A binder for this site has to cover nonpolar side chains that lie among charged and polar groups, on a surface made partly of helices and partly of loops. The target is a phage gp6-like head-tail connector protein from Bacilli, possibly a single domain of it, and the binder is a 70-residue minibinder. Every structure and binding outcome described here is computed rather than measured.

Target sequence: MAEFITASELADELHIDQTPEELATLGALIKDASAIVRGSISPDLTEADALVKAPEQFNRLVGSVATSLYYDRALTNGFSHGQMIILQQITGIVKGGA

Starting binder: SFWDEPFGPDDVQLLVLQLNQLRALRRVGLMSAEDFRSNSRRVVARLAERSPEAARRADEEDARLERELQ

Structure prediction before any mutation:
């Protein structure tokens, strides 16, 4: 039952007006965040597999990274320590079978 | 800036961000040297298809990082 974060949900959490332009931007940033997160674990990890194996952690991290990209597209300081902790949780689940 | 738009999956900027994230994991000890080399090689190969100069600089940065960690 892996519900993936939507642009509308993220906009609500961030108090961003849900114009078509903002929703399109957030949707693309969610896809970018998914790619960065999955690439930090394994180049072969698909979004579907991540949602099956670690739905809560993956969804939360993708939302957090998309938020970071919204305010700093270059990710000037990389992932925060909290983002890194969640990333390691997902990595352990995906690679180690928790 | 030139990169106000979100990226695509093979966009040069996204590939560079992926490499920066791998380096961050390696630097703080959360990724082994073996995993770093394996993952970064694949990203650099894709980067080279888009920008050979960016790939060359990425190789130099990766080598510098490994020297610093020894």
């Amino acid at each position: 039952m892996a519900e993936f974060i939507t642009a509308s949900e993220l906009a609500d959490e961030l108090h961003i007006d849900q114009t078509p332009e903002e929703l399109a931007t957030l949707g693309a940033l969610i896809k970018d965040a998914s790619a960065i997160v999955r690439g930090s674990i394994s180049p072969d990890l698909t979004e579907a597999d991540a949602l099956v194996k670690a739905p809560e952690q993956f969804n939360r991290l993708v939302g957090s990274v998309a938020t970071s990209l919204y305010y700093d597209r270059a990710l000037t300081n990389g992932f925060s320590h909290g983002q890194m902790i969640i990333l390691q949780q997902i990595t352990g689940i995906v690679k180690g079978g928790a | 800036s030139f990169w106000d738009e979100p990226f695509g999956p093979d966009d040069v900027q996204l590939l560079v961000l992926q490499l920066n994230q791998l380096r961050a994991l390696r630097r703080v000890g959360l990724m082994s040297a073996e995993d770093f080399r394996s993952n970064s090689r694949r990203v650099v190969a894709r980067l080279a298809e888009r920008s050979p100069e960016a790939a060359r600089r990425a190789d130099e940065e990766d080598a510098r990082l490994e020297r610093e960690l020894q």

In the starting model, the binder's first helix lies against the target's Ile36, Ser40, Phe79 and Met84, while its second helix reaches the target's Pro43. Each step makes one change to the binder and is compared with the reference, the best design up to that point.

The first step, Asp4Trp, alters an N-terminal loop residue with no lasting target contact. Predicted binding is about the same, so the starting design remains the reference. The indole rests on the target's Thr25 and Leu29, and the backbone of binder Glu5 gains a hydrogen bond to the target's Arg73, without evident benefit.

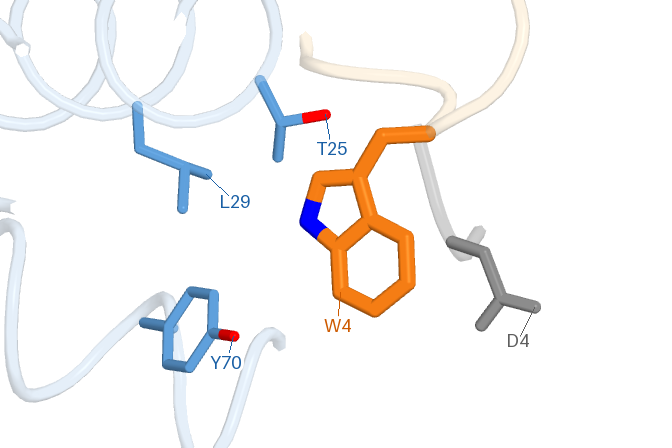
Asp4Trp near target Thr25, Leu29 and Tyr70, with the old binder laid onto the new pose, the old side chain gray, the new one orange and target residues blue. These views use one predicted model apiece and draw its polar contacts as dashes; the description keeps to bonds found in a majority of the models.

Ser1Glu places a negative charge at the N-terminus, where serine has no steady partner on the target. The prediction is level and the change is dropped. Glutamate finds no partner either.

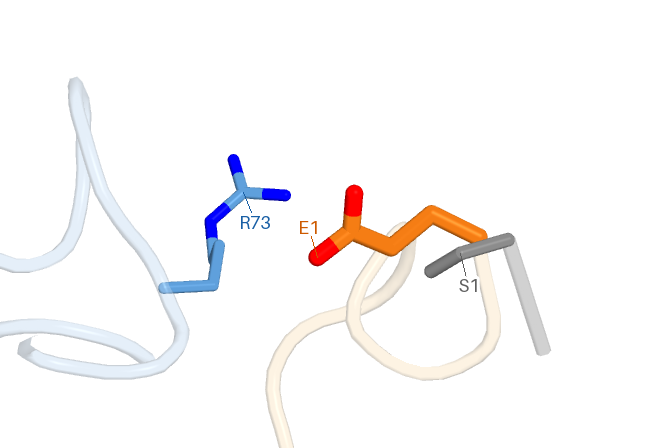
Ser1Glu, shown with target Arg73.

Ala24Trp enlarges a first-helix residue that makes no regular target contact. The variant ties with the reference in the prediction and is set aside. Tryptophan reaches the target's Met84, but this extra nonpolar contact apparently adds little.

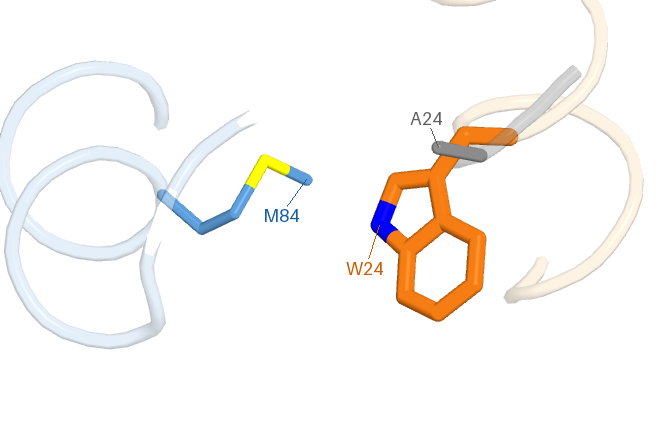
Ala24Trp, shown with target Met84.

Arg42Asp reverses a second-helix charge, removing an arginine that lies against the target's Pro43 and forms a salt bridge with its Asp44. Predicted binding hardly moves, and the reference stands. Aspartate only grazes Pro43, which suggests that the salt bridge is dispensable.

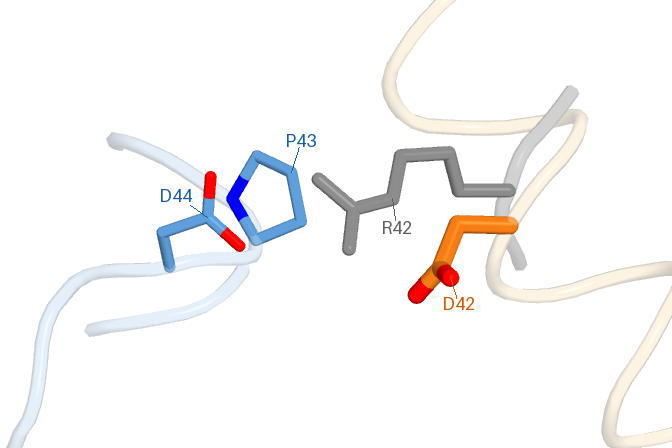
Arg42Asp, shown with target Pro43 and Asp44.

Phe7Trp widens a loop aromatic that rests against the target's Asp32. There is no clear predicted gain or loss, so phenylalanine stays. The binder shifts, and the larger ring merely brushes the target's Ala35.

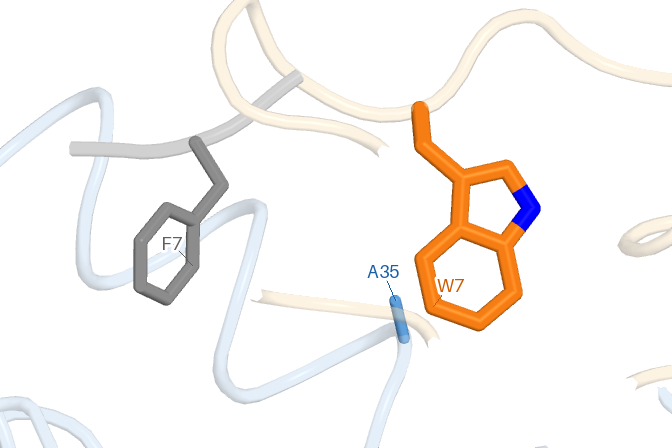
Phe7Trp near target Ala35, with the old binder laid onto the new pose.

Glu49Ala removes a charge from the second helix, at a position without steady target contact. Predicted binding is stronger, and this variant becomes the reference. Alanine makes no contact either, so the interface does not explain the gain; its high helix propensity may help the binder's own fold.

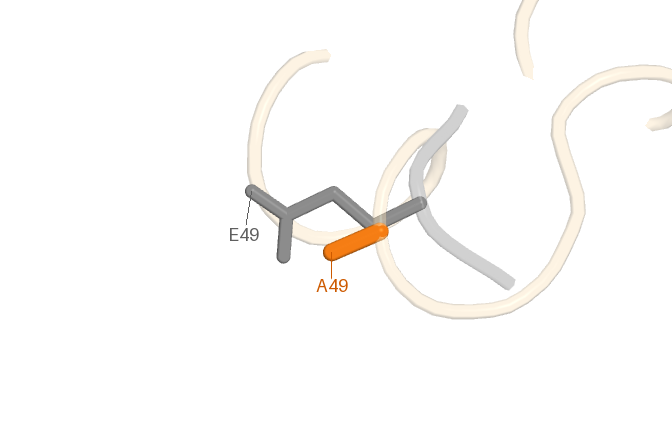
Glu49Ala, with no target residue close enough to be drawn.

Met31Leu alters the loop between the first two helices, where methionine lightly touches the target's Ser40. The result is a large predicted loss, and the change is discarded. The variant cannot be placed reliably on the target. A branched side chain may fit this turn less well than flexible methionine.

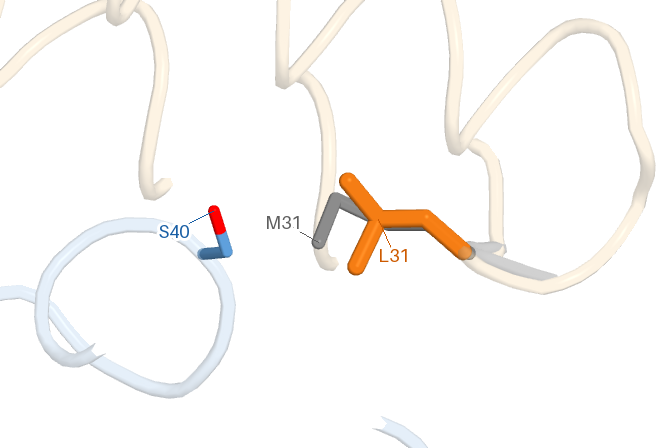
Met31Leu near target Ser40, with the variant laid onto the earlier design's pose.

Gln21Ile replaces a first-helix amide that lies against the target's Phe79. It comes out behind in the prediction and is not kept. Isoleucine still meets Phe79, but the pose moves. Binder Leu17 picks up the target's Leu75, while the binder's N-terminal loop loses contact with target Ala28 and Arg73 and a backbone hydrogen bond to Asp32. The position may need a polar tip.

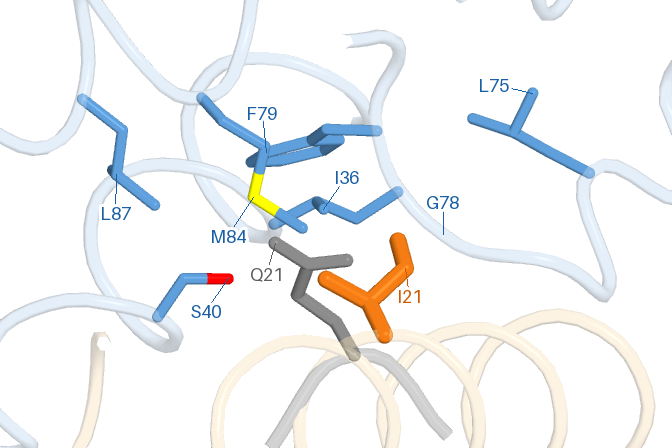
Gln21Ile among target Ile36, Ser40, Leu75, Gly78, Phe79, Met84 and Leu87.

Asn39Ile makes a second-helix residue nonpolar where it touches the target's Pro43. Predicted binding is weaker, so asparagine stays. No dependable pose emerges, leaving the cause uncertain, although a β-branched residue may be awkward at this spot.

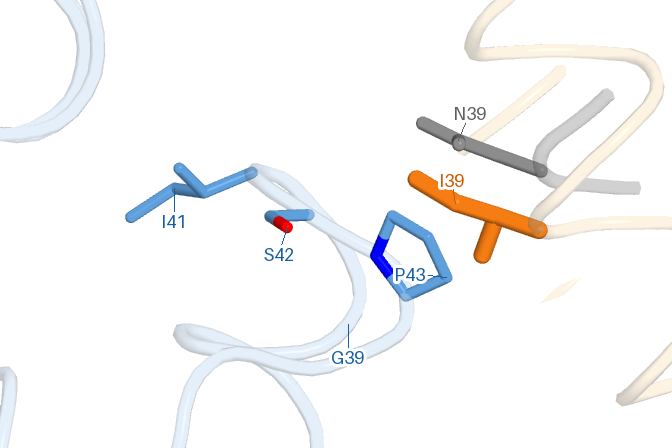
Asn39Ile, shown with target Gly39, Ile41, Ser42 and Pro43.

Gln21Leu puts a different hydrocarbon in place of the glutamine beside the target's Phe79. This gives a predicted loss and is not adopted. The model settles on no trustworthy arrangement. Because leucine is not β-branched, the missing amide is a likelier common cause than isoleucine's shape.

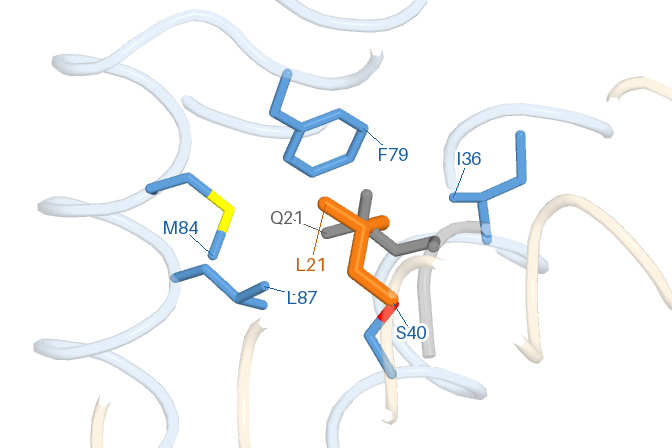
Gln21Leu among target Ile36, Ser40, Phe79, Met84 and Leu87.

Gly8Asp adds a side chain in the N-terminal loop, where glycine just reaches the target's Asp32. Predicted binding is much weaker, and the reference is unchanged. The variant's placement is unreliable. Glycine may be needed for its small size or for backbone angles that other residues adopt poorly.

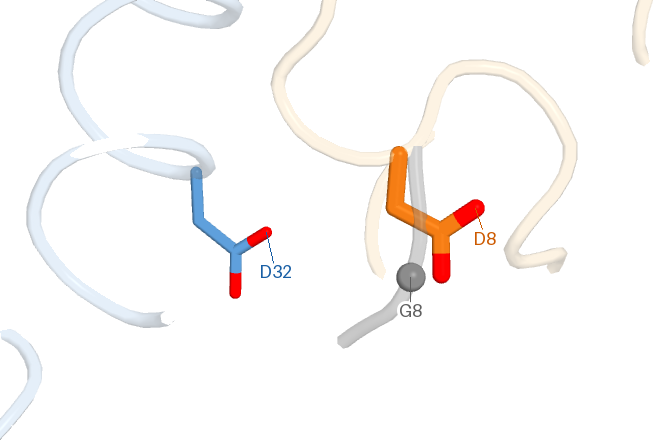
Gly8Asp near target Asp32, with the variant laid onto the earlier design's pose.

Gln13Arg introduces a positive charge at a first-helix position with no persistent target contact. The prediction shows no real difference, and glutamine is retained. Arginine also stays unengaged, though binder Leu17 gains contact with the target's Leu75.

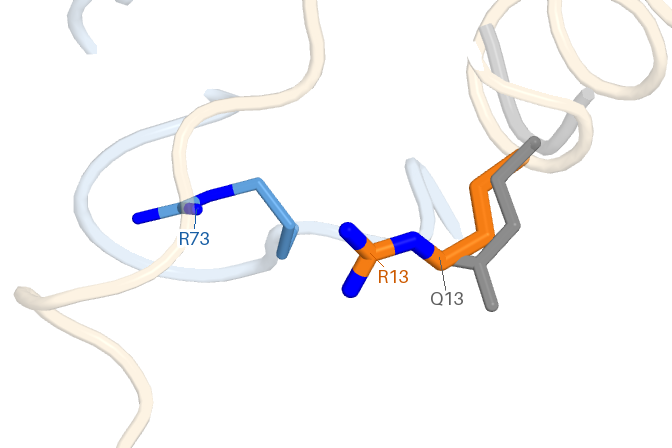
Gln13Arg, shown with target Arg73.

Glu5Val changes a loop residue whose backbone hydrogen-bonds to the target's Arg73. The variant falls behind in the prediction and is dropped. Valine only skims Arg73, and binder Leu17 loses the target's Ile36. Valine may bend the loop differently, and it also lacks a charge complementary to the arginine.

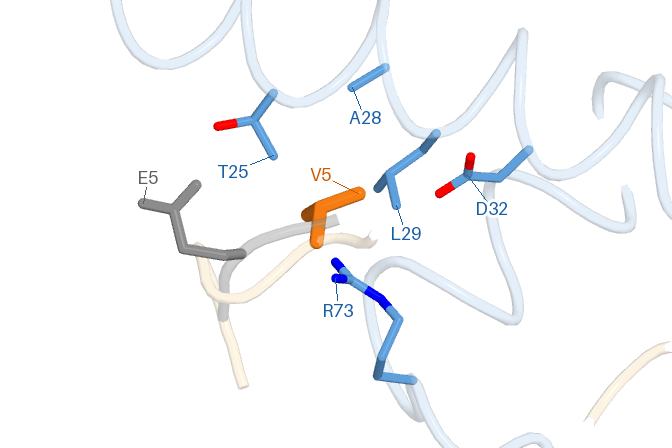
Glu5Val, shown with target Thr25, Ala28, Leu29, Asp32 and Arg73.

Gly8Ser places a small, neutral side chain at the glycine that skirts the target's Asp32. The predicted loss is large, so glycine remains. Again no credible pose is found. Since serine fares as poorly as aspartate, charge repulsion alone is an unlikely explanation, and the loop probably depends on glycine itself.

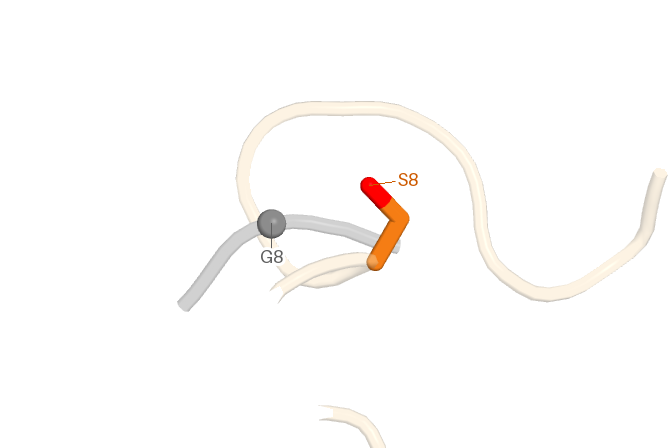
Gly8Ser, with no target residue close enough to be drawn.

Leu17Ala trims a first-helix side chain that sits against the target's Ile36 and Ala74. Predicted binding is much stronger, and the variant, which also carries Glu49Ala, becomes the reference. Alanine lightly touches target Ile36, Leu69, Arg73, Ala74 and Leu75, and the binder repositions. Binder Gln13 now meets the target's Arg73, and binder Asn20 hydrogen-bonds to the backbone of target Ala74 and rests on Thr76. Binder Pro6 and Phe7 give up their contacts with target Ala28 and Asp32. Leucine probably held the helix away from the target's loop, and a methyl group lets neighboring residues reach it.

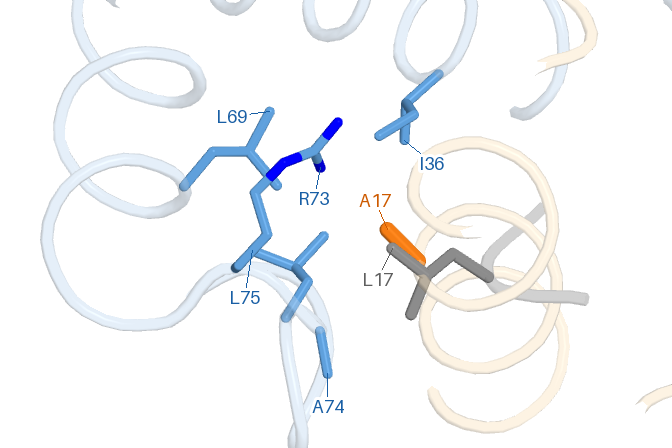
Leu17Ala among target Ile36, Leu69, Arg73, Ala74 and Leu75.

Leu25Asn makes a first-helix residue polar where it covers the target's Ser40 and Met84. It comes out far behind in the prediction and is rejected. Asparagine hydrogen-bonds to the Ser40 backbone, and binder Ala17 and Leu30 gain contact with target Leu75 and Leu87, respectively. However, binder Gln21 loses its hydrogen bond to Ser40 and binder Asn20 leaves the target's Thr76. The new bond apparently cannot replace leucine's nonpolar cover and the neighboring contacts.

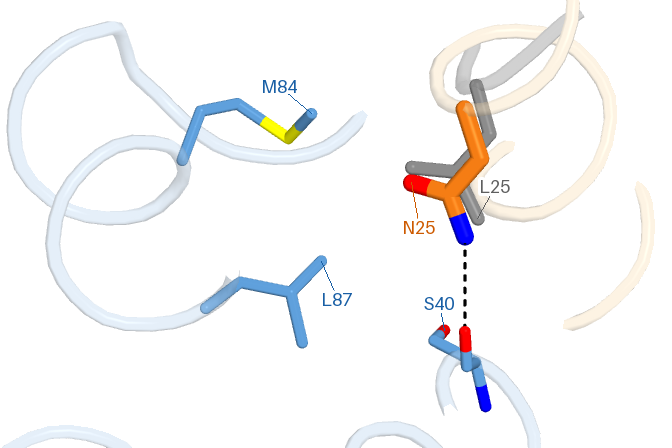
Leu25Asn, shown with target Ser40, Met84 and Leu87.

Gln21Val replaces a glutamine that, in the current reference, touches the target's Ile36 and Phe79 and hydrogen-bonds to its Ser40 and the Phe79 backbone. Predicted binding is weaker, and the reference holds. Valine contacts target Ile36, Leu75, Gly78 and Phe79 but can form neither bond. Binder Trp3 gains the target's Pro43 and binder Ala17 settles against target Ala74 and Leu75, while binder Leu25 loses Ser40. All three hydrocarbons tried here trail glutamine in the prediction, which points to the amide as the useful feature.

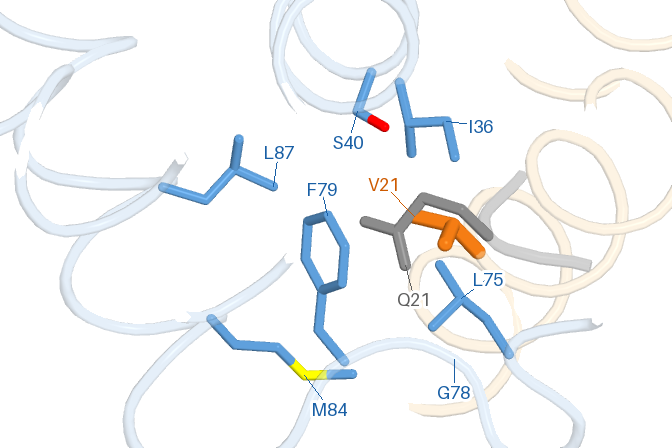
Gln21Val among target Ile36, Ser40, Leu75, Gly78, Phe79, Met84 and Leu87.

The best design overall is Leu17Ala/Glu49Ala. Its predicted binding is much stronger than that of the starting design, and its interface is modelled with confidence.

Final binder: SFWDEPFGPDDVQLLVAQLNQLRALRRVGLMSAEDFRSNSRRVVARLAARSPEAARRADEEDARLERELQ

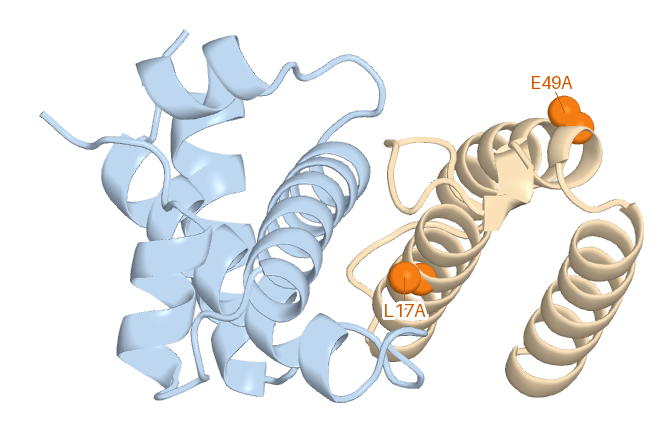
The whole final complex, with the target pale blue, the binder pale orange and the side chains that differ from the start as orange spheres.

For this target, the predictions favor a closely seated first helix that mixes nonpolar cover with well-placed amides. Binder position 17 is best small, which appears to let Gln13 reach the target's Arg73 and Asn20 bond to the target's Ala74 backbone. Position 21 favors glutamine, which pairs with target Ser40 and the Phe79 backbone, and position 25 favors nonpolar leucine over target Ser40 and Met84. Binder Leu14 and Gln18 cover the target's Ile36 and binder Leu30 meets its Gln88, though these three are untested.

Around this core, the predictions favor keeping the binder's Glu5, Gly8, Met31 and Asn39, with alanine at position 49. They argue against a side chain at position 8, a leucine at 17, an aliphatic residue at 21 and a polar one such as asparagine at 25. Tryptophans at positions 4, 7 and 24 and charge changes at 1, 13 and 42 offer no predicted gain in the designs where they are tried.